The target is a bacterial acylphosphatase: MEQKRLYKIHVSGRVQGVGFRWSAVHQAQSLGITGLVRNLPDGRVYIEAEGLEQQLDAFLQWCHKGPGWGFVESVTFISCTPSHYRDFRIDY

The starting minibinder, 71 residues long: MRRKEKYRFPFPTGEPEEELFKRYEEIAKEMGKEAKRIVKELGLDGKILWDFDLDENGNIVLEIVRIVEER

Predicted structure:
Amino acid sequence: MEQKRLYKIHVSGRVQGVGFRWSAVHQAQSLGITGLVRNLPDGRVYIEAEGLEQQLDAFLQWCHKGPGWGFVESVTFISCTPSHYRDFRIDY
Amino acid sequence: MRRKEKYRFPFPTGEPEEELFKRYEEIAKEMGKEAKRIVKELGLDGKILWDFDLDENGNIVLEIVRIVEER
């Protein structure tokens, strides 16, 4: 039986002011990822992405590019047990 | 101690999401200009962060966050 994972992801670079949250919702929905995305006061984007490993790896690959016109310097993550998110939302 | 003051400004477009996504970069530049104008108009100081997203009604929503240090 496939098991879901929760990735806690930090995205650094020129990633706020570029619609990263909007793009992340779109991407997560297309991949079947649940969780949340929020802007941090230090300028980073924080994401909790929950899903199957193959979909999570695709989502991470997207995070390295982002919406395409900002600039992603780094993506880091840790893998955790699921929190059982039911959708993917922006956490304001 | 820090507090966040959040301001949200809807901009109706009348366009479907897929069309807005095609001109994503242009929208980001426009929202950046609007953020600067509003910050100046309202006289906001301190650390200012901003971003934008699309709401469920098809509006581009500009969010401006002022980080306030307490004294």

The site centres on the target's V15–G19 loop and the following helix, which presents R21, W22, S23 and H26. Around these lie N39–G43, W69, I90 and Y92. The binder lays its second strand along the loop, with D51 and D53 forming salt bridges to target R21, while its first helix covers target W22 and reaches W69. All structures and binding effects here come from computation, not measurement.

## Design 1: K4I

The K4I variant is predicted to bind better than the starting design. In the binder's first strand, K4 only grazes target P41, whereas isoleucine packs against it. A branched hydrocarbon probably suits the nonpolar proline ring better than a flexible, charged lysine does. K4I is carried forward.

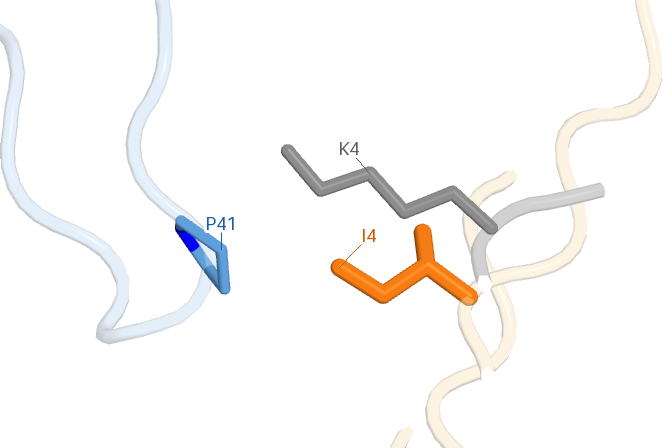
K4I beside target P41, with the old side chain in gray, the new one in orange and the target in blue. Here and below, any dashes link polar atoms that lie close in one sampled model; the text goes by what most predictions agree on, which may be fewer bonds.

## Design 2: F21D

With F21D, predicted affinity falls sharply. Binder F21, in the first helix, rests against target W22, S23 and H26, and the variant cannot be placed reliably on the target. Aspartate likely removes a broad packing surface and introduces a charge that is costly to bury.

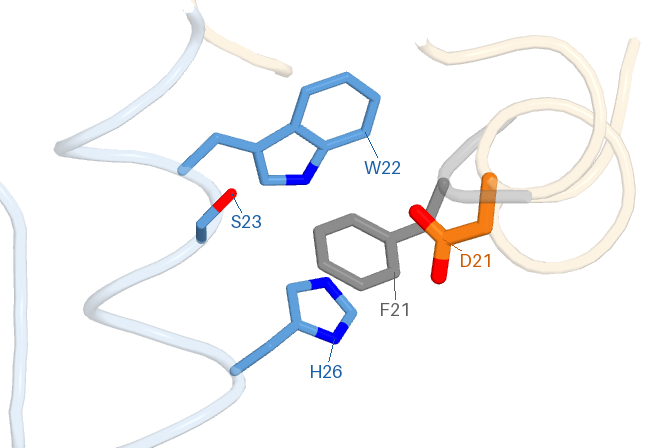
F21D laid onto the earlier design's pose, with target W22, S23 and H26.

## Design 3: E17W and D53N

Together, E17W and D53N are expected to hinder binding severely. Binder E17 hydrogen-bonds to target W22 and H26. Binder D53 pairs with target R21, lies against I90 and Y92, and hydrogen-bonds to Y92. Both negative charges disappear and no dependable complex emerges, but this design alone cannot divide the blame.

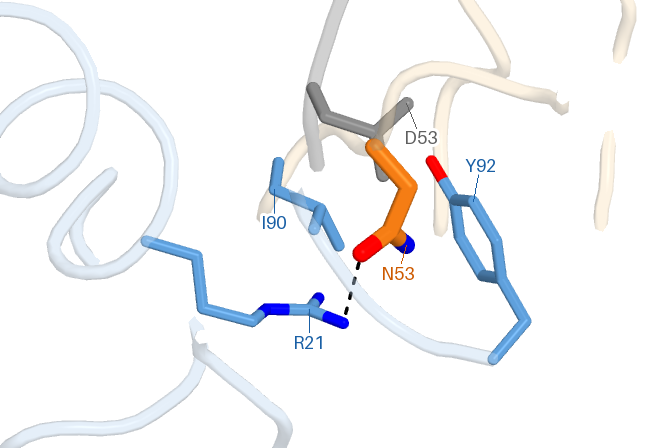
D53N with target R21, I90 and Y92.

## Design 4: E17W

If E17W is applied alone, computed binding goes down steeply, and the binding geometry is uncertain. Tryptophan at this first-helix position cannot accept hydrogen bonds as glutamate can, and its bulk may crowd target W22 and H26. Since E17W suffices for a large loss, the effect of D53N remains unknown.

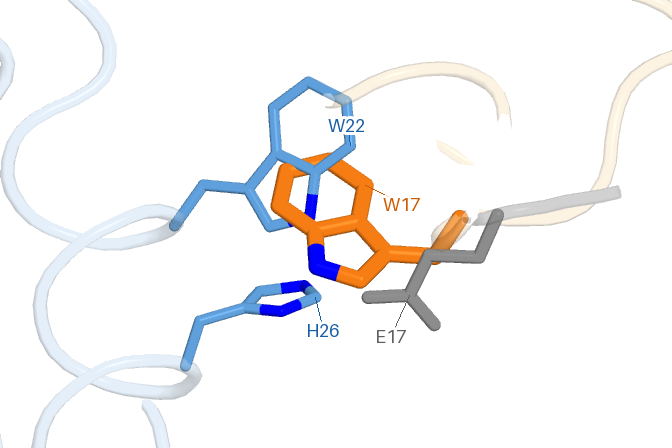
E17W overlaid on the earlier pose, beside target W22 and H26.

## Design 5: F52S and D53S

The variant with F52S and D53S is modelled as a far worse binder than the best design so far. On the second strand, binder F52 covers target V18, G19 and W22, while D53 engages target R21, I90 and Y92. The variant has no trustworthy placement. Serines are probably too small to do either job, though their effects are not separated.

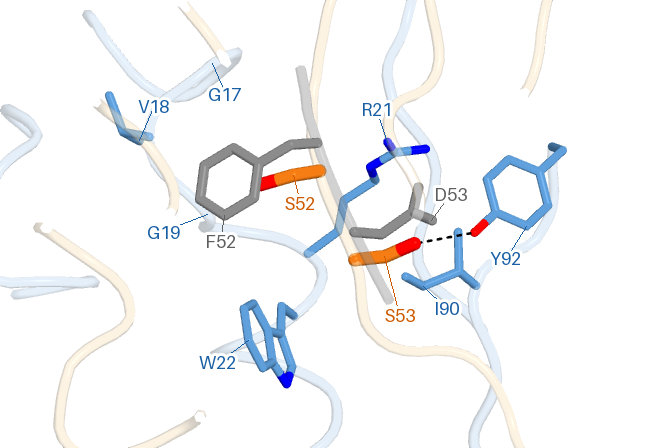
F52S and D53S with the target's G17–G19 loop, R21, W22, I90 and Y92.

## Design 6: D51F

As a result of D51F, predicted affinity decreases greatly. Binder D51 fits against target Q16 and G17, hydrogen-bonds to the G17 backbone and to N39, and forms a salt bridge with R21. The new contacts are unclear, but a phenyl ring can supply none of those polar interactions, which plausibly explains the loss.

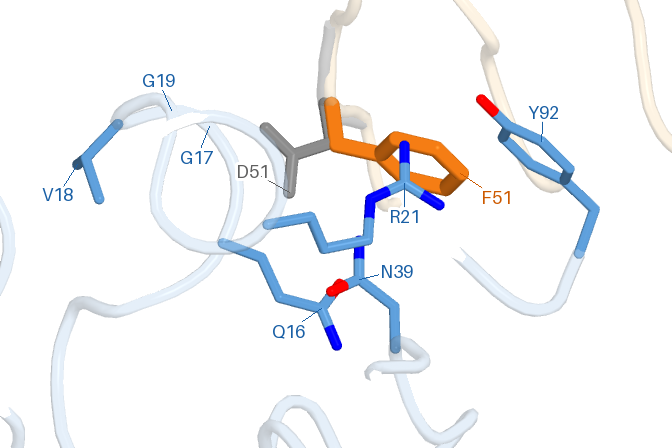
D51F on the earlier pose, among target Q16–G19, R21, N39 and Y92.

## Design 7: L20M and Y24V

For this binder, combining L20M and Y24V is predicted to hinder binding badly. Both lie in the first helix, where L20 touches target W22, and Y24 spans target W22, P67 and W69. No convincing bound structure results. Valine is short and a poor helix former, so it may be responsible, but the methionine could also contribute.

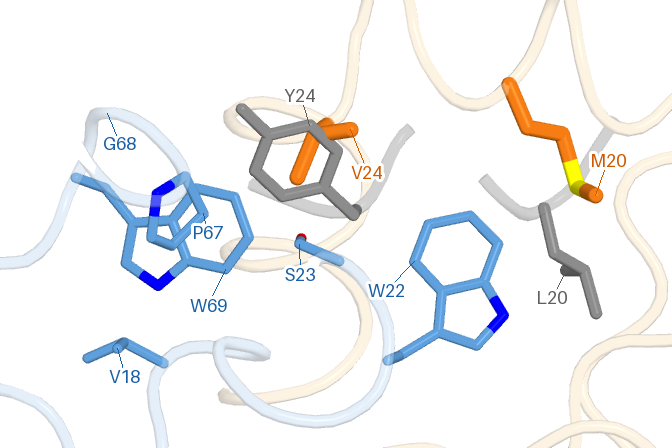
L20M and Y24V near target V18, W22, S23 and P67–W69.

## Design 8: F21E

With F21E in place, binding is expected to drop a long way. Glutamate reaches further than aspartate, yet it too leaves the binder's placement unresolved. The two results suggest that the patch formed by target W22, S23 and H26 accepts a ring much more readily than a carboxylate.

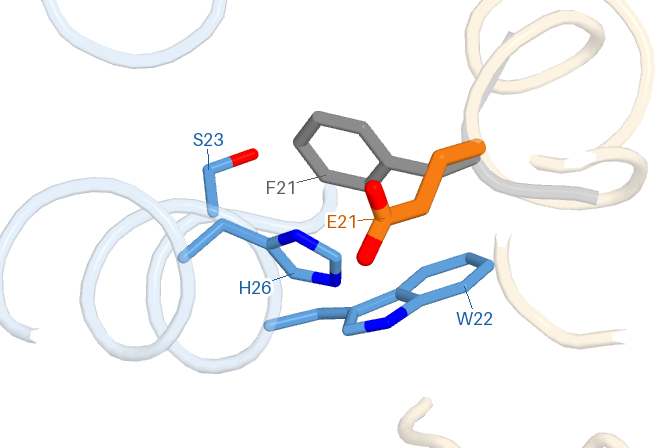
F21E superposed on the earlier pose, with target W22, S23 and H26.

## Design 9: D51N

In the prediction, D51N looks like a much worse binder than the best design so far, with no well-defined complex. Asparagine keeps aspartate's size but loses its charge and turns an acceptor oxygen into a donor. Shape alone therefore seems insufficient for the network with target R21, N39 and the G17 backbone.

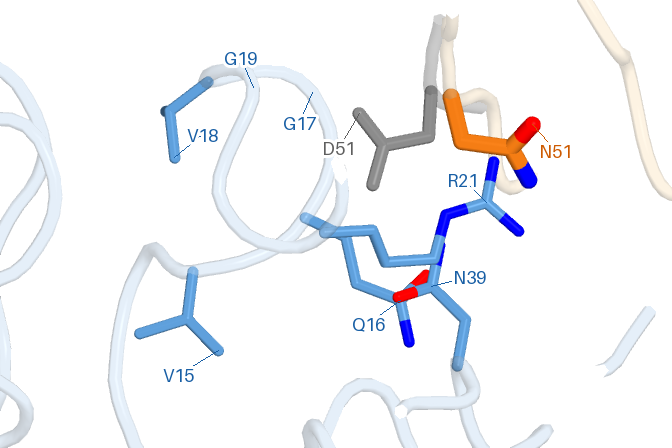
D51N on the earlier pose, with target V15–G19, R21 and N39.

## Design 10: R8W and A28Q

After R8W and A28Q, computed affinity decreases sharply. Binder R8, in the first strand, leans on target Y92 close to the like charge of target R21. Binder A28, in the first helix, just brushes target G17 and W69. Bulkier side chains may cost more than any relief of repulsion gains, but without a reliable structure or separate variants the cause stays open.

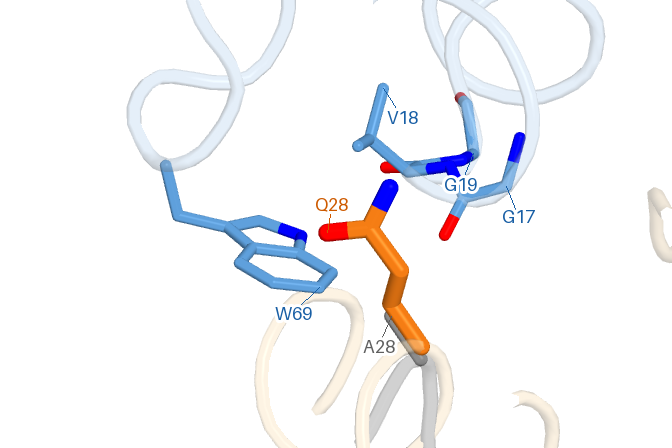
A28Q laid onto the earlier pose, near target G17–G19 and W69.

## Design 11: F52L

F52L is predicted to hinder binding strongly, and the variant's position on the target is uncertain. Leucine is still hydrophobic, so that property is apparently not enough here. The larger, flat ring of binder F52 probably fills the space against target V18, G19 and W22 in a way leucine cannot.

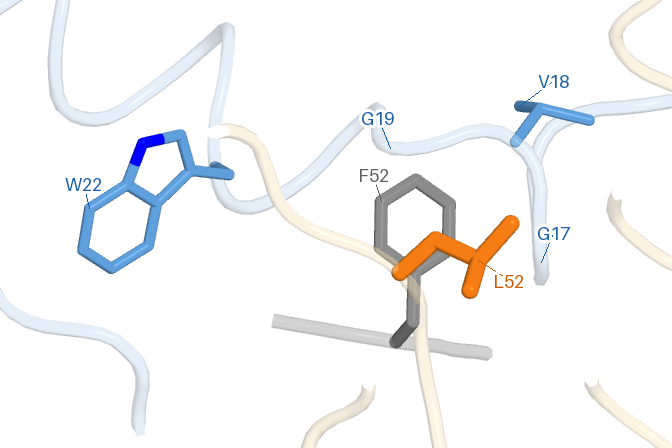
F52L against target G17, V18, G19 and W22.

## Design 12: L20K

If L20K is applied, modelled binding goes far down. Binder L20 lies against the indole of target W22, and no credible arrangement is found for the lysine variant. Although lysine can interact favorably with aromatic rings, the cost of stripping water from its charge may dominate here.

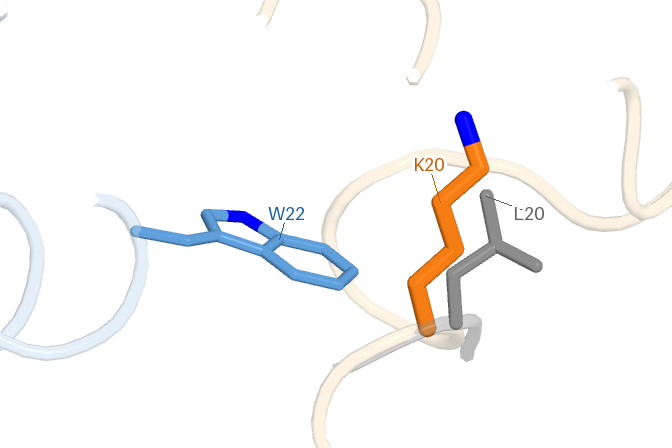
L20K overlaid on the earlier pose, next to target W22.

## Design 13: I60L

The I60L variant is predicted to be a far weaker binder than the best design so far. Binder I60 reaches target W22 from the third strand, and the leucine's contacts cannot be assigned. Isoleucine's β-branching may suit the strand better, but the contacts do not explain so large an effect.

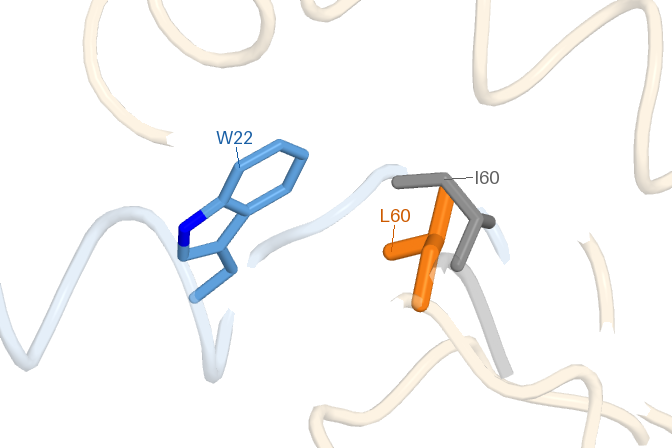
I60L on the earlier pose, with target W22.

## Design 14: F21Y

With F21Y, predicted affinity roughly holds. Tyrosine meets target W22, S23 and H26 just as phenylalanine does, and its hydroxyl adds no hydrogen bond to the target. Alongside the two acidic variants, this points to the ring as the useful feature. The best design so far keeps F21 and still carries only K4I.

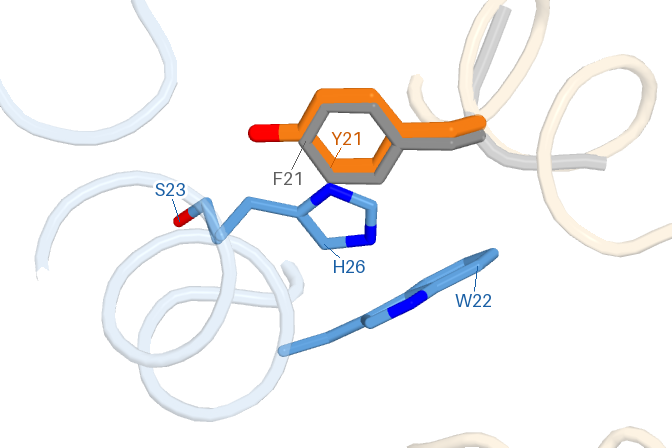
F21Y against target W22, S23 and H26.

## Design 15: L49T

For this binder, L49T is expected to hinder binding. L49, in the second strand, sits against target P41, whereas threonine loses that contact and only skims target Q16. As at binder position 4, the proline seems to prefer a nonpolar side chain that can reach it.

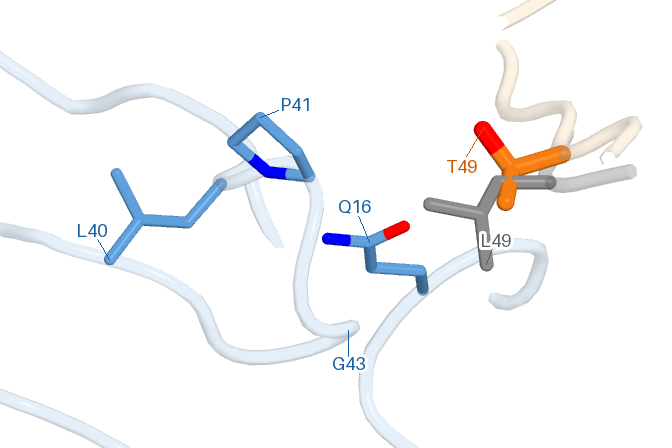
L49T with target Q16, L40, P41 and G43.

## Design 16: Y24L

When Y24L is applied, predicted binding goes up substantially. Binder Y24 contacts target W22, P67 and W69. Leucine keeps both tryptophans but gives up P67, and binder I60 also loses touch with target W22. The gain thus isn't explained by added contacts. Perhaps a compact, helix-friendly side chain fits between the tryptophans more easily, with no hydroxyl to accommodate. Y24L is carried forward with K4I.

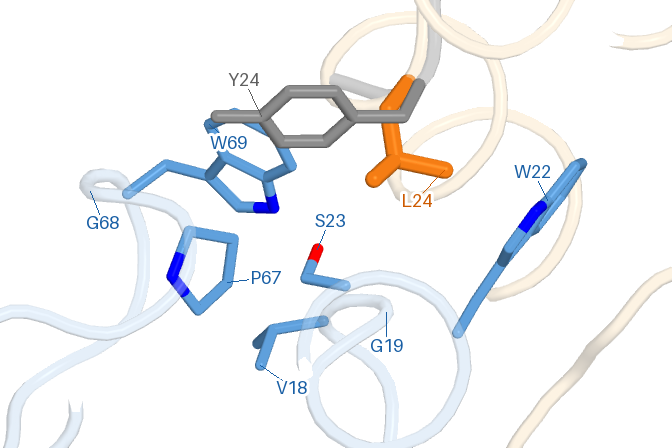
Y24L among target V18, G19, W22, S23 and P67–W69.

## Design 17: D51T

The D51T variant is modelled as a much poorer binder than the best design so far. Binder D51 now packs against target R21 as well as making its earlier polar contacts, and the threonine variant has no reliable binding mode. As with phenylalanine and asparagine, the missing carboxylate is the likely cause.

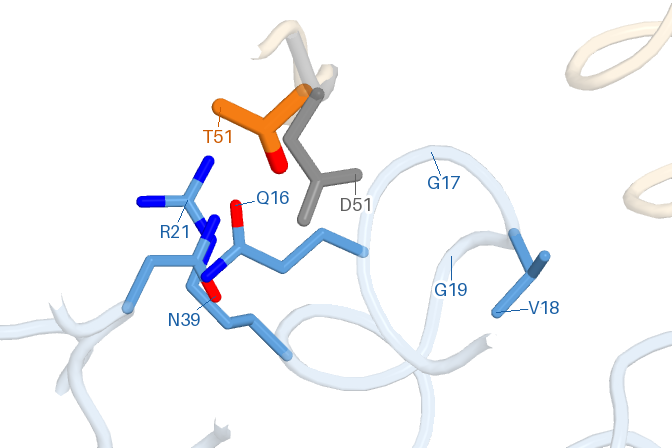
D51T superposed on the earlier pose, with target Q16–G19, R21 and N39.

## Design 18: E18K

As a result of E18K, computed affinity drops steeply, and the complex is poorly defined. Binder E18, in the first helix, has no consistent contact with the target, so the interface offers no direct explanation. Reversing its charge might disturb the helix or longer-range electrostatics.

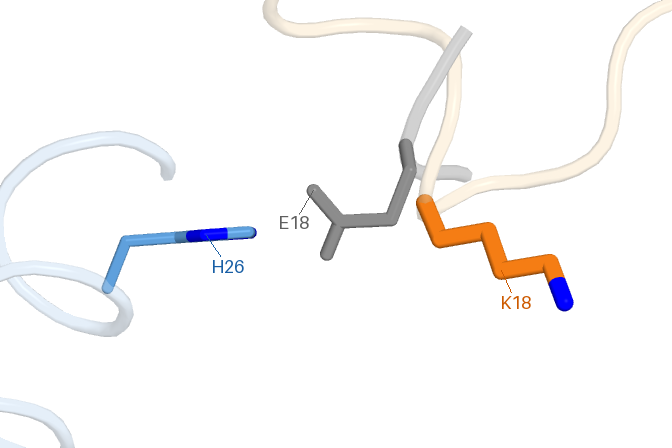
E18K laid onto the earlier pose, with target H26.

## Design 19: L24M and L54P

Together, L24M and L54P are predicted to help binding. Methionine at binder position 24 keeps target W22 and W69 and also reaches G19. Proline at 54, in the second strand, touches target W22 as leucine did. Elsewhere, binder I27 and I60 gain contact with target W22, while binder A28 loses target V18. A flexible methionine may fit more closely, or proline may steady the backbone, but neither can be credited alone. Both are kept.

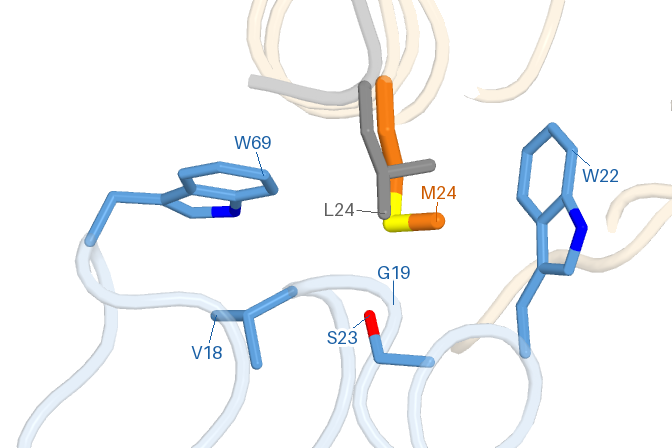
L24M with target V18, G19, W22, S23 and W69.

## What this target wants

The best design overall is design 19, which differs from the start by K4I, Y24M and L54P. Its interface is modelled with confidence, and it is predicted to bind far better than the starting design.

Its sequence is: MRRIEKYRFPFPTGEPEEELFKRMEEIAKEMGKEAKRIVKELGLDGKILWDFDPDENGNIVLEIVRIVEER

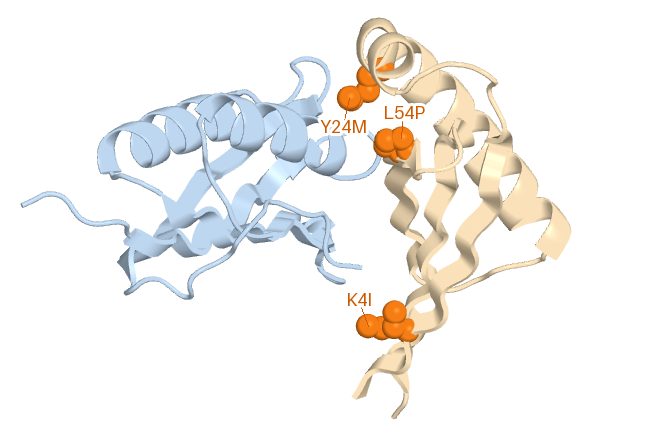
The whole final complex, with the target in pale blue, the binder in pale orange and the side chains that differ from the start as orange spheres.

The predictions favor a binder that encloses target W22 in nonpolar side chains and meets target R21 with acidic ones. Around W22, that means phenylalanine or tyrosine at binder position 21, phenylalanine at 52, leucine at 20 and isoleucine at 60, with E17 hydrogen-bonding to target W22 and H26. Position 24, between target W22 and W69, does better with leucine than tyrosine, and better again with methionine when proline accompanies it at 54.

Along the target loop, the models retain a backbone hydrogen bond from binder W50 to target G17 and strongly favor aspartate at 51, which links target G17, R21 and N39. Binder D53 and E63 also pair with R21, though neither is tested alone. At the edge of the site, target P41 is best served by aliphatic side chains, namely isoleucine at binder position 4 and leucine at 49.

The predictions argue against acids at binder position 21, lysine at 20 or 18, tryptophan at 17, threonine at 49 and neutral replacements for D51. Even conservative substitutions around target W22 deserve caution, since leucine in place of either F52 or I60 carries a large predicted cost.